User: What is the target of this nanobody?

Target sequence: MYLDSEKSDKFKASTPDGKIEKFAMDVKTIGKTGKYIIKSTLEKASRQGARTVVLMQGTKKMTRQYVERQISLFQQKSPKRARDKMEYVIVVGASGNVHRHKLK

Starting nanobody: QVQLQESGGGLVQAGGSLRLSCTVSGRTEGIFTMGWFRQAAGKGREFVAAMLVEFDVTYHTDSVKGRFTISKDSAKNTMYLQMNSLKPEDTAVYYCAHSTRFGNLVNENRYGNWGQGTQVTVSS

Co-folded model of the target and the binder:
Amino acid sequence: MYLDSEKSDKFKASTPDGKIEKFAMDVKTIGKTGKYIIKSTLEKASRQGARTVVLMQGTKKMTRQYVERQISLFQQKSPKRARDKMEYVIVVGASGNVHRHKLK
Amino acid sequence: QVQLQESGGGLVQAGGSLRLSCTVSGRTEGIFTMGWFRQAAGKGREFVAAMLVEFDVTYHTDSVKGRFTISKDSAKNTMYLQMNSLKPEDTAVYYCAHSTRFGNLVNENRYGNWGQGTQVTVSS
């Protein structure tokens, strides 16, 4: 499958005020769970300039509760510079569920 | 208001291919999803594929995975469904859909805007 080199927000539809919001983003499939897997993923993405991270569920152990705990750890224990930049974490479940976690 | 128009349907032999198009007009806000659903005669409408368009994240139902590919051409405001290795069971009216709400991608009730549909018929 060939994708346009431009990202999905380039459909010519726009917001009511005429502004198209573009996110620096990272997309990561999470295939295992551990004490800090998602927290570390968010920190790395933040260092690379991402304001939104999309997490694809790669294991049934990646429950909503696990994700929420990891986001909480990120907000409580990660460096302030990393926390302050991250706006959204979007979780795409294996069954098609999409949840948005607004951090700011 | 978003408006959607499907095209590309038709009659094809089993094993063949078709590419459906969904042209999008009007305004949409921020992050949005485009989807393909289908409805066979006498059956409910079922999920085929969707794209979280801003992020190029795609999801396909198991029965079409590996055979159908959802894609987009942003310059033309068009979403595609490339359908390969078609089977008689794929015969249906295919609908494209649009949503700005988050939720389950496979749940048709989350999509607020729909096209009129295009018929795909796969003969044996």
């Amino acid at each position: 499958m060939y994708l346009d080199s431009e990202k999905s927000d380039k459909f010519k539809a726009s917001t009511p005020d005429g502004k198209i919001e573009k996110f620096a983003m990272d997309v990561k499939t999470i295939g295992k769970t551990g004490k800090y897997i998602i927290k570390s993923t968010l920190e790395k993405a933040s260092r690379q300039g991402a304001r939104t991270v999309v997490l694809m569920q790669g294991t049934k152990k990646m429950t909503r509760q696990y994700v929420e705990r990891q986001i909480s750890l990120f907000q409580q224990k990660s460096p302030k510079r990393a926390r302050d930049k991250m706006e959204y974490v979007i979780v795409v479940g294996a069954s098609g569920n999409v949840h948005r976690h607004k951090l700011k | 208001q978003v408006q959607l128009q499907e095209s590309g349907g038709g009659l094809v032999q089993a094993g063949g291919s078709l590419r459906l198009s969904c042209t999008v007009s009007g305004r949409t806000e921020g992050i949005f999803t485009m989807g393909w659903f289908r409805q066979a005669a006498g059956k409910g409408r079922e999920f085929v594929a969707a794209m979280l368009v801003e992020f190029d994240v795609t999801y396909h139902t198991d029965s079409v995975k590996g055979r159908f590919t959802i894609s987009k051409d942003s310059a033309k405001n068009t979403m595609y469904l490339q359908m390969n290795s078609l089977k008689p069971e794929d015969t249906a009216v295919y609908y494209c859909a649009h949503s700005t709400r988050f939720g389950n991608l496979v749940n048709e009730n989350r999509y607020g805007n729909w096209g009129q549909g295009t018929q795909v018929t796969v003969s044996s």

Advisor: It is a Prevotella protein containing a CdiA C-terminal tRNA nuclease domain. All structures and binding outcomes here are computational predictions, and none has been measured.

User: Where does the nanobody sit?

Advisor: It covers a largely hydrophobic stretch of target strands and the neighbouring loops. With residues numbered sequentially along each chain, the binder's CDR2 rests Phe55 on target Met25, Thr52, Val54 and Ile90. CDR3 forms backbone hydrogen bonds with target Gly96 and Val98, while binder Phe32, Val53 and Lys72 meet target Phe11. Each mutant is made from, and compared with, the best design so far, the incumbent.

User: What does T100S do?

Advisor: Predicted affinity is essentially unchanged, so the starting design remains the incumbent. Neither threonine nor serine at this CDR3 position makes a lasting target contact, although the pose shifts and binder Phe55 reaches target Phe11.

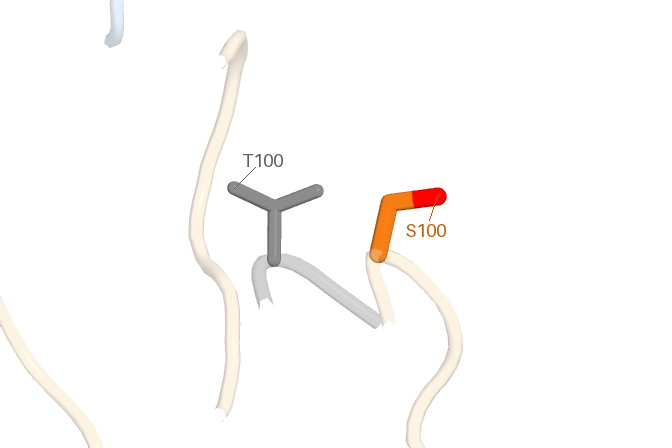
T100S has no target residue near enough to draw; close-ups show the old side chain in gray, the new in orange and target residues in blue. Dashes in these pictures mark polar contacts in a single prediction; the text goes by what most predictions agree on, which may be fewer bonds.

User: And I31L/V53T/L105G?

Advisor: This mutant is predicted to bind more weakly and is dropped. It has no reliable pose, so only the old contacts offer clues. Binder Ile31 grazes target Ile90, Val53 rests on target Phe11, and Leu105 lies against target Gly96 and Val98. A polar threonine and a glycine with no side chain could both cost hydrophobic packing.

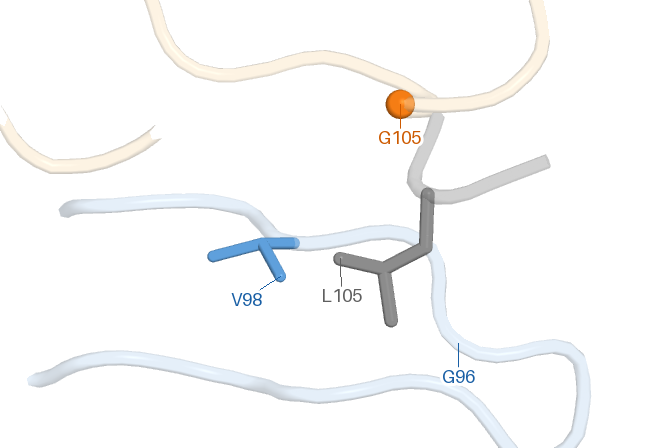
L105G is shown with target Gly96 and Val98.

User: What about E54A/T100S/L105M?

Advisor: Predicted affinity rises sharply, making this the new incumbent. In CDR2, Glu54 only brushes target Met25, whereas the smaller Ala54 fits against target Ala13 and Ser14. Binder Ser100 grazes target Pro16, and Met105 preserves leucine's packing and backbone hydrogen bond to target Gly96. The pose shifts, bringing binder Val24, Gly26 and Ile31 onto target Lys10 while Phe102 leaves target Val98. Removing a bulky charge may permit a closer fit, but no substitution can be credited individually.

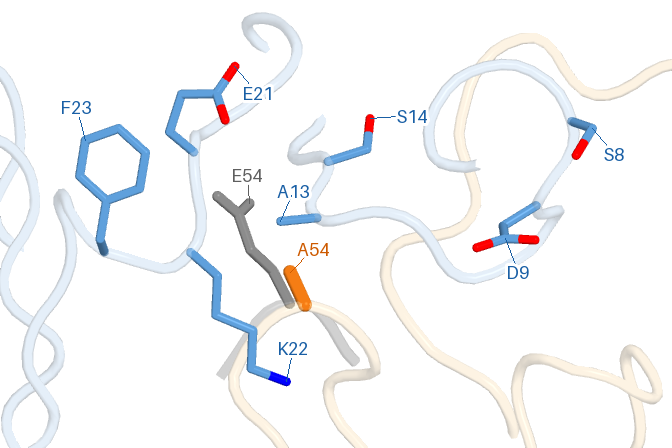
E54A is shown with nearby target residues, including Ala13, Ser14 and Phe23.

User: How does G26L/F102I/V106W fare?

Advisor: It is expected to be a much weaker binder, with no dependable pose. In the incumbent, the backbone of CDR1 Gly26 hydrogen-bonds to target Lys10, and CDR3 Phe102 covers target Pro16, Asp17, Ile90 and Arg100. Binder Val106 just reaches target Ser95. Losing the ring may leave a gap, and the two larger residues may crowd their loops.

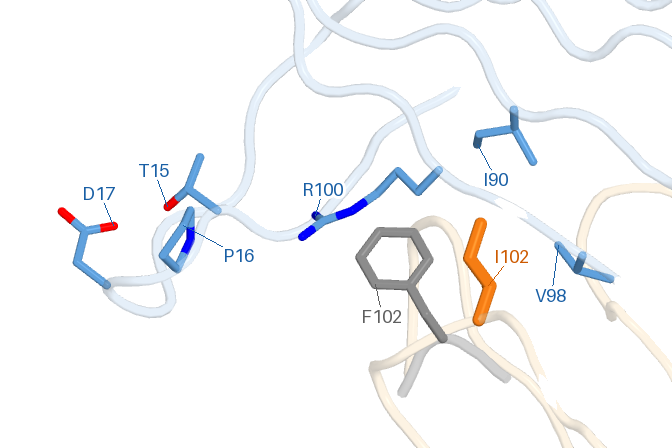
F102I is shown with target residues including Pro16, Asp17, Ile90 and Arg100.

User: What happens with T28D/F102Y/N107D/N109G?

Advisor: The mutant is predicted to bind more tightly and becomes the incumbent. Binder Tyr102 keeps the ring's packing and adds a hydrogen bond to target Asp17, a natural partner for its hydroxyl. In CDR1, Asp28 touches target Lys10 less than threonine does but offers an opposite charge. Binder positions 107 and 109 have no persistent contact before or after. Binder Lys72 also no longer sits near the like charge of target Lys22. Any of these changes could contribute.

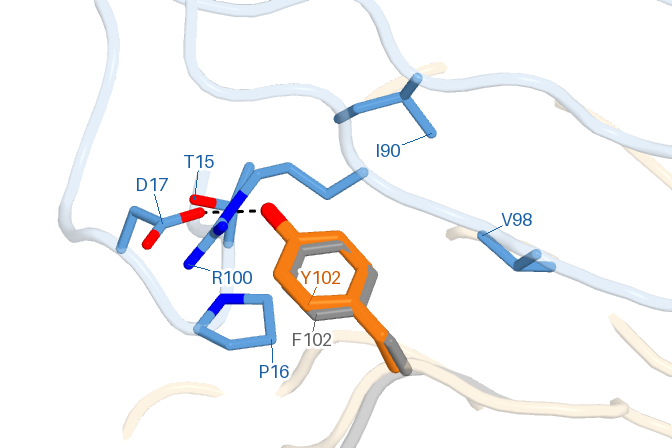
F102Y is shown with target residues including Pro16, Asp17, Ile90 and Arg100.

User: And D28T/A54E/Y102F/M105L?

Advisor: The predicted effect is strongly negative, so the incumbent stays. These reversions shift the pose. Binder Thr28 is out of touch with target Lys10, and Glu54 meets target Phe23 instead of Ala13. Binder Phe102 loses target Pro16 and the hydrogen bond to Asp17, while Leu105 retains methionine's contacts. Binder Val24 and Phe32 also lose packing on the target's loop, suggesting that these residues together help set the docking position.

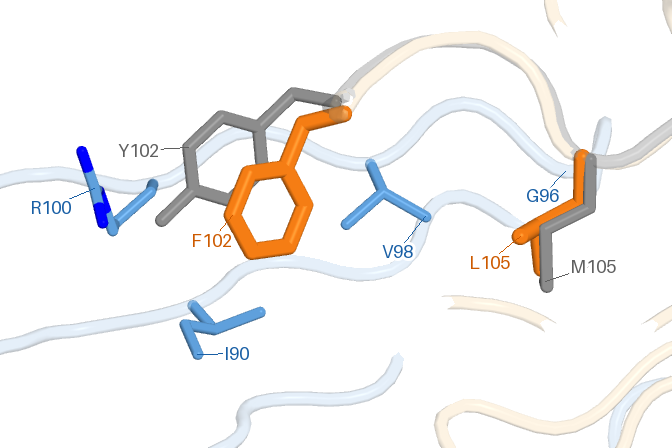
Y102F and M105L are shown with target Ile90, Gly96, Val98 and Arg100, the old binder overlaid on the new pose.

User: What does D28S/F55N/Y102I give?

Advisor: Predicted affinity falls steeply, and no convincing pose emerges. In the incumbent, binder Phe55 spans target Thr15, Ile20, Met25, Val27, Thr52, Val54 and Ile90, a mostly nonpolar patch that seems ill suited to a small, polar asparagine. The mutant also removes the charge near target Lys10 and the hydroxyl that bonds to target Asp17, so the cause is ambiguous.

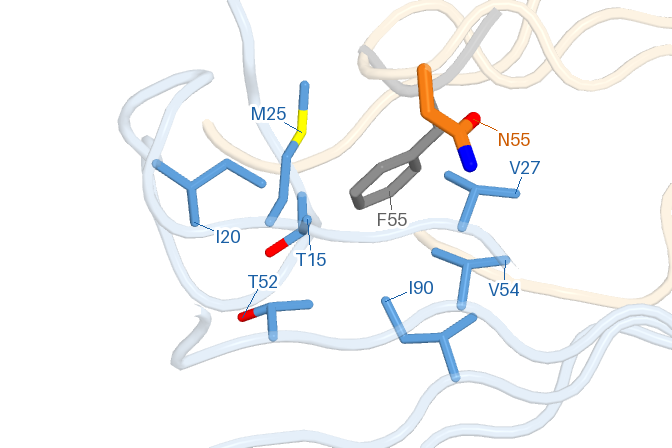
F55N is overlaid on the incumbent's pose, with target residues including Ile20, Met25, Val54 and Ile90.

User: What about F55L/V57T/R101K/Y102R?

Advisor: This combination is predicted to destabilize the complex greatly, leaving its pose uncertain. Binder Val57 normally sits on target Val27, Met56 and Val92, where threonine would introduce a polar group. Both aromatic rings go, and binder Arg102 could be repelled by target Arg100. The lysine replaces an arginine that only skims target Pro16.

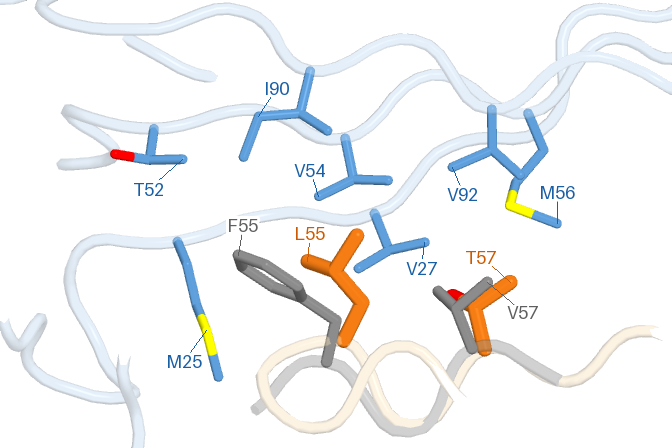
F55L and V57T are overlaid on the incumbent's pose, with target residues including Met25, Val27, Met56 and Ile90.

User: What does A54F do?

Advisor: It is predicted to bind much more weakly. The new ring keeps alanine's contact with target Ala13 and adds Ile20. Elsewhere, however, binder Tyr59 loses its hydrogen bond to the target Ser95 backbone, Tyr102 its packing on target Asp17, and Asn104 its packing on target Gly96. A large residue here may hold the rest of the interface slightly apart.

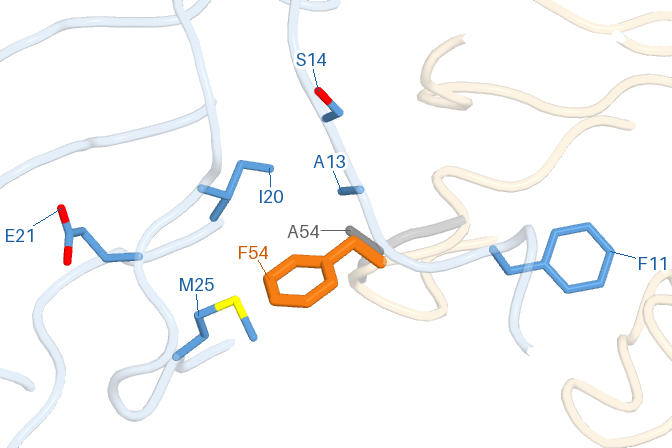
A54F is shown with target residues including Phe11, Ala13, Ser14 and Ile20.

User: And N104F?

Advisor: The predicted effect is large and negative, with no trustworthy pose. Binder Asn104 lies against target Gly96 and Asn97, between the CDR3 residues that hydrogen-bond to the target backbone. A bulky nonpolar ring may fit this polar edge poorly and disturb the pairing.

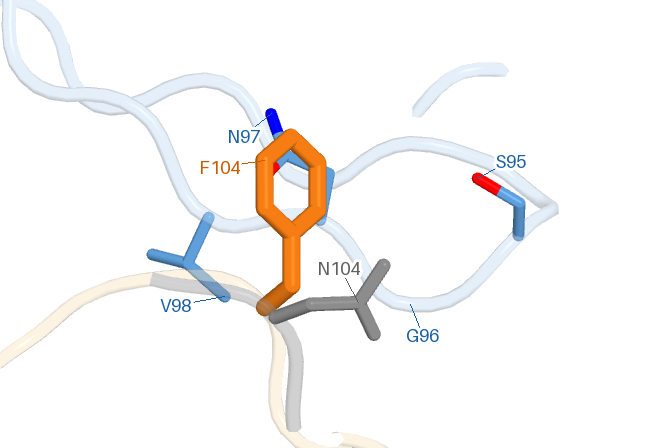
N104F is overlaid on the incumbent's pose, with target Ser95, Gly96, Asn97 and Val98.

User: How does D28S behave alone?

Advisor: Predicted affinity drops markedly. Binder Asp28 has only a glancing contact with target Lys10, and serine has no stable one. Binder Phe55 also loses target Ile20, while the hydrogen bonds from Tyr59 to target Ser95 and from Tyr102 to target Asp17 disappear. Attraction between opposite charges may matter more than the light contact suggests.

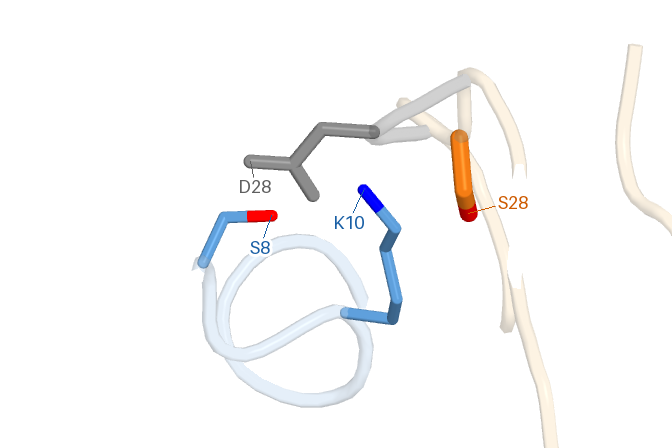
D28S is shown with target Ser8 and Lys10.

User: What about G26Y/I31Y/Y102S/M105I?

Advisor: A far weaker binder is expected, and its placement is unresolved. Binder Gly26 and Ile31 both meet target Lys10, where tyrosines may be too bulky. Serine cannot cover the surface beneath binder Tyr102, and branching at Ile105 might disturb the backbone bond to target Gly96. These possibilities cannot be separated.

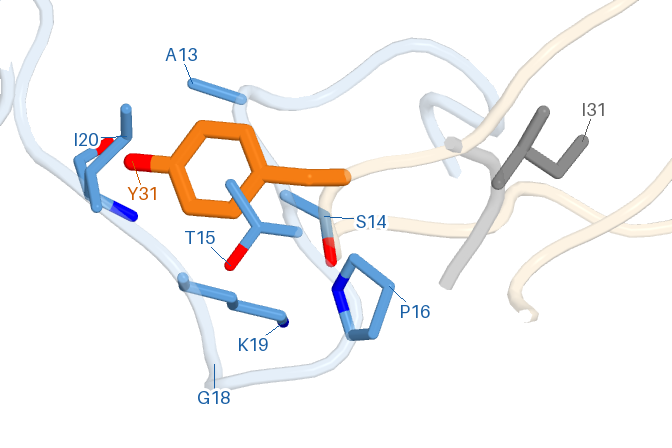
I31Y is overlaid on the incumbent's pose, with target residues including Ala13, Ser14, Thr15 and Pro16.

User: What does F55L do by itself?

Advisor: It is predicted to destabilize the complex substantially. Binder Leu55 holds on to target Ile20 and Met25 but loses Thr15, Val27, Thr52, Val54 and Ile90. The bond from binder Tyr59 to target Ser95 and the packing of Tyr102 on target Asp17 also go. Hydrophobicity alone appears insufficient, since this broad patch seems to need the ring's size and shape.

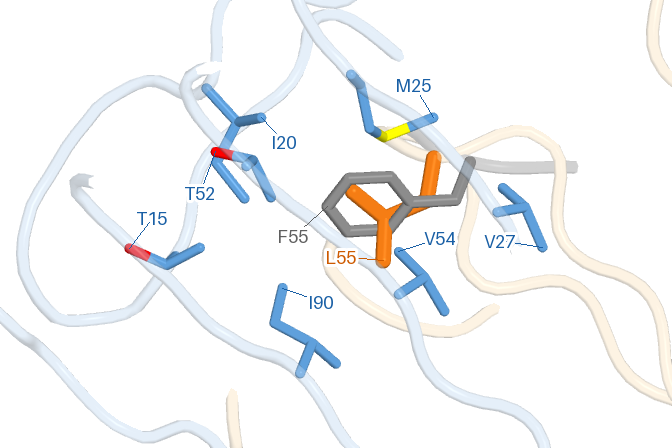
F55L is shown with target residues including Ile20, Met25, Val27 and Ile90.

User: And F55M/Y59L/Y102V/M105V?

Advisor: This mutant is predicted to bind far more weakly, without a credible pose. Binder Tyr59 normally lies along target Ala94, Ser95 and Gly96 and hydrogen-bonds to their loop's backbone, which a leucine side chain cannot do. Losing the rings at binder positions 55 and 102 and shortening Met105 probably reduces packing further.

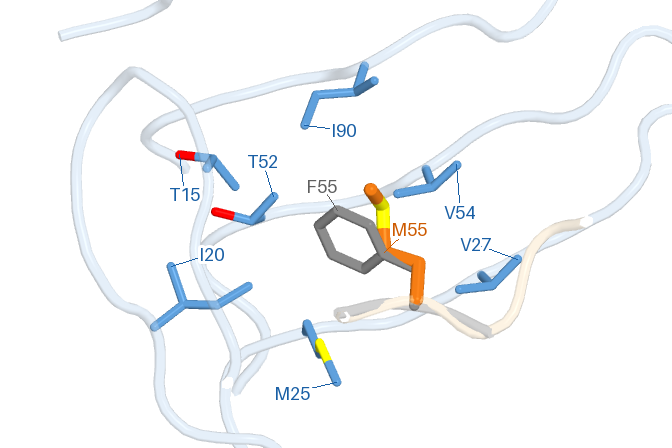
F55M is overlaid on the incumbent's pose, with target residues including Ile20, Met25, Val54 and Ile90.

User: How about G26D/G30P/F55I/R101L?

Advisor: Predicted affinity falls a long way, and the pose is unreliable. Binder Gly26 bonds to target Lys10 and Gly30 grazes target Ser14, so replacing these flexible residues may reshape CDR1. Isoleucine probably underfills the patch beneath binder Phe55, and Leu101 removes a charge near target Pro16.

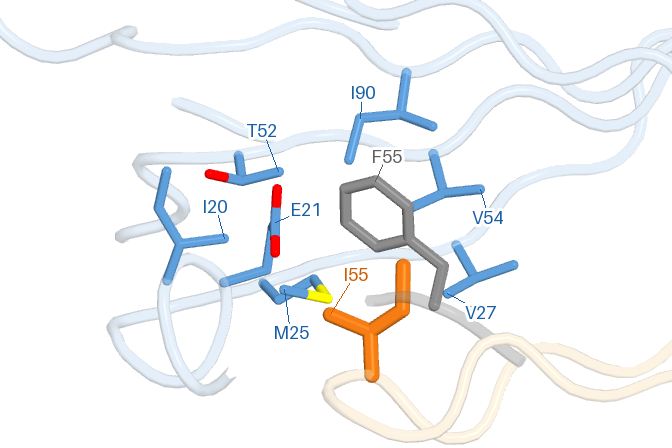
F55I is shown with target residues including Ile20, Met25, Val54 and Ile90.

User: What happens with R101Y?

Advisor: The predicted effect is heavily negative. Binder Arg101 scarcely touches target Pro16, and tyrosine makes no consistent contact. Binder Tyr59, Tyr102 and Asn104 lose the same interactions as with A54F. The local contacts do not explain so large a loss, though arginine may help shape CDR3.

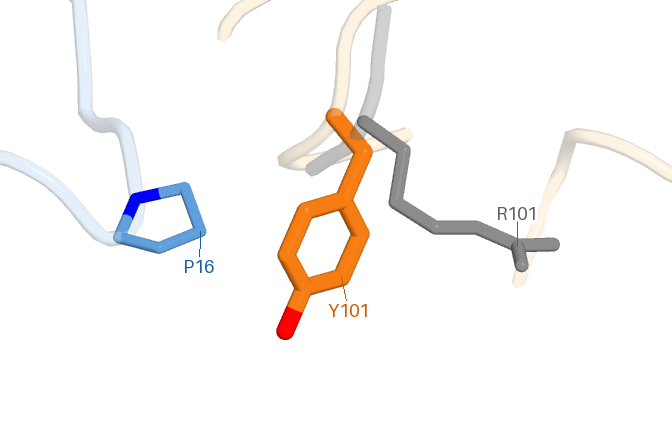
R101Y is shown with target Pro16.

User: What about R110Y?

Advisor: It is expected to be a stronger binder and becomes the incumbent. Neither arginine nor tyrosine at this CDR3 position has a sustained target contact, so the contacts leave the gain unexplained. An indirect effect through loop shape or overall charge is possible.

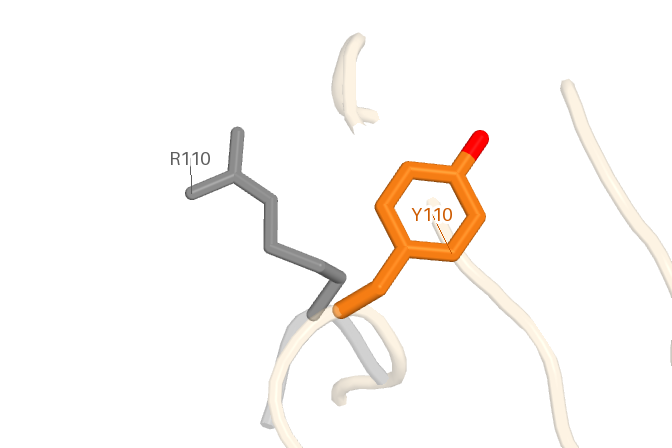
R110Y is shown with no target residue near enough to draw.

User: Which design is best overall?

Advisor: The one carrying T28D/E54A/T100S/F102Y/L105M/N107D/N109G/R110Y, which is predicted to bind much more tightly than the starting nanobody. In its confidently modelled interface, binder Asp28 forms a salt bridge with target Lys10.

Final sequence: QVQLQESGGGLVQAGGSLRLSCTVSGRDEGIFTMGWFRQAAGKGREFVAAMLVAFDVTYHTDSVKGRFTISKDSAKNTMYLQMNSLKPEDTAVYYCAHSSRYGNMVDEGYYGNWGQGTQVTVSS

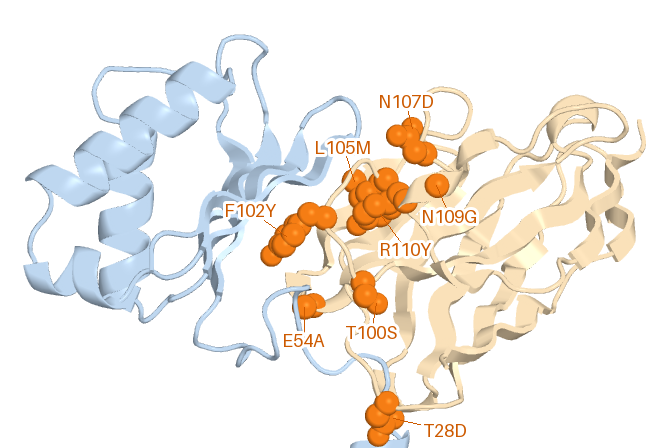
The final complex shows the target in pale blue, the binder in pale orange and side chains that differ from the start as orange spheres.

User: What does this target want from a binder?

Advisor: The predictions favor phenylalanine at binder position 55, filling the hydrophobic patch around target Ile20, Met25, Val54 and Ile90, with a small alanine beside it at 54. They favor a negative charge at binder position 28, facing target Lys10. Binder Tyr102 suits the surface around target Pro16, Ile90 and Arg100 and bonds to Asp17, although its contribution is never isolated.

Binder Gly103 and Met105 pair with the target backbone at Val98 and Gly96, with compact, polar Asn104 between them. Binder Val57 adds nonpolar packing, and Tyr59 bonds to the target loop around Ala94. Binder Arg101 and Tyr110 are also preferred, for reasons the contacts do not reveal.

The clearest things to avoid in the binder, according to the predictions, are bulky rings at 54 or 104, a smaller side chain at 55, loss of the charge at 28, and tyrosine in place of Arg101.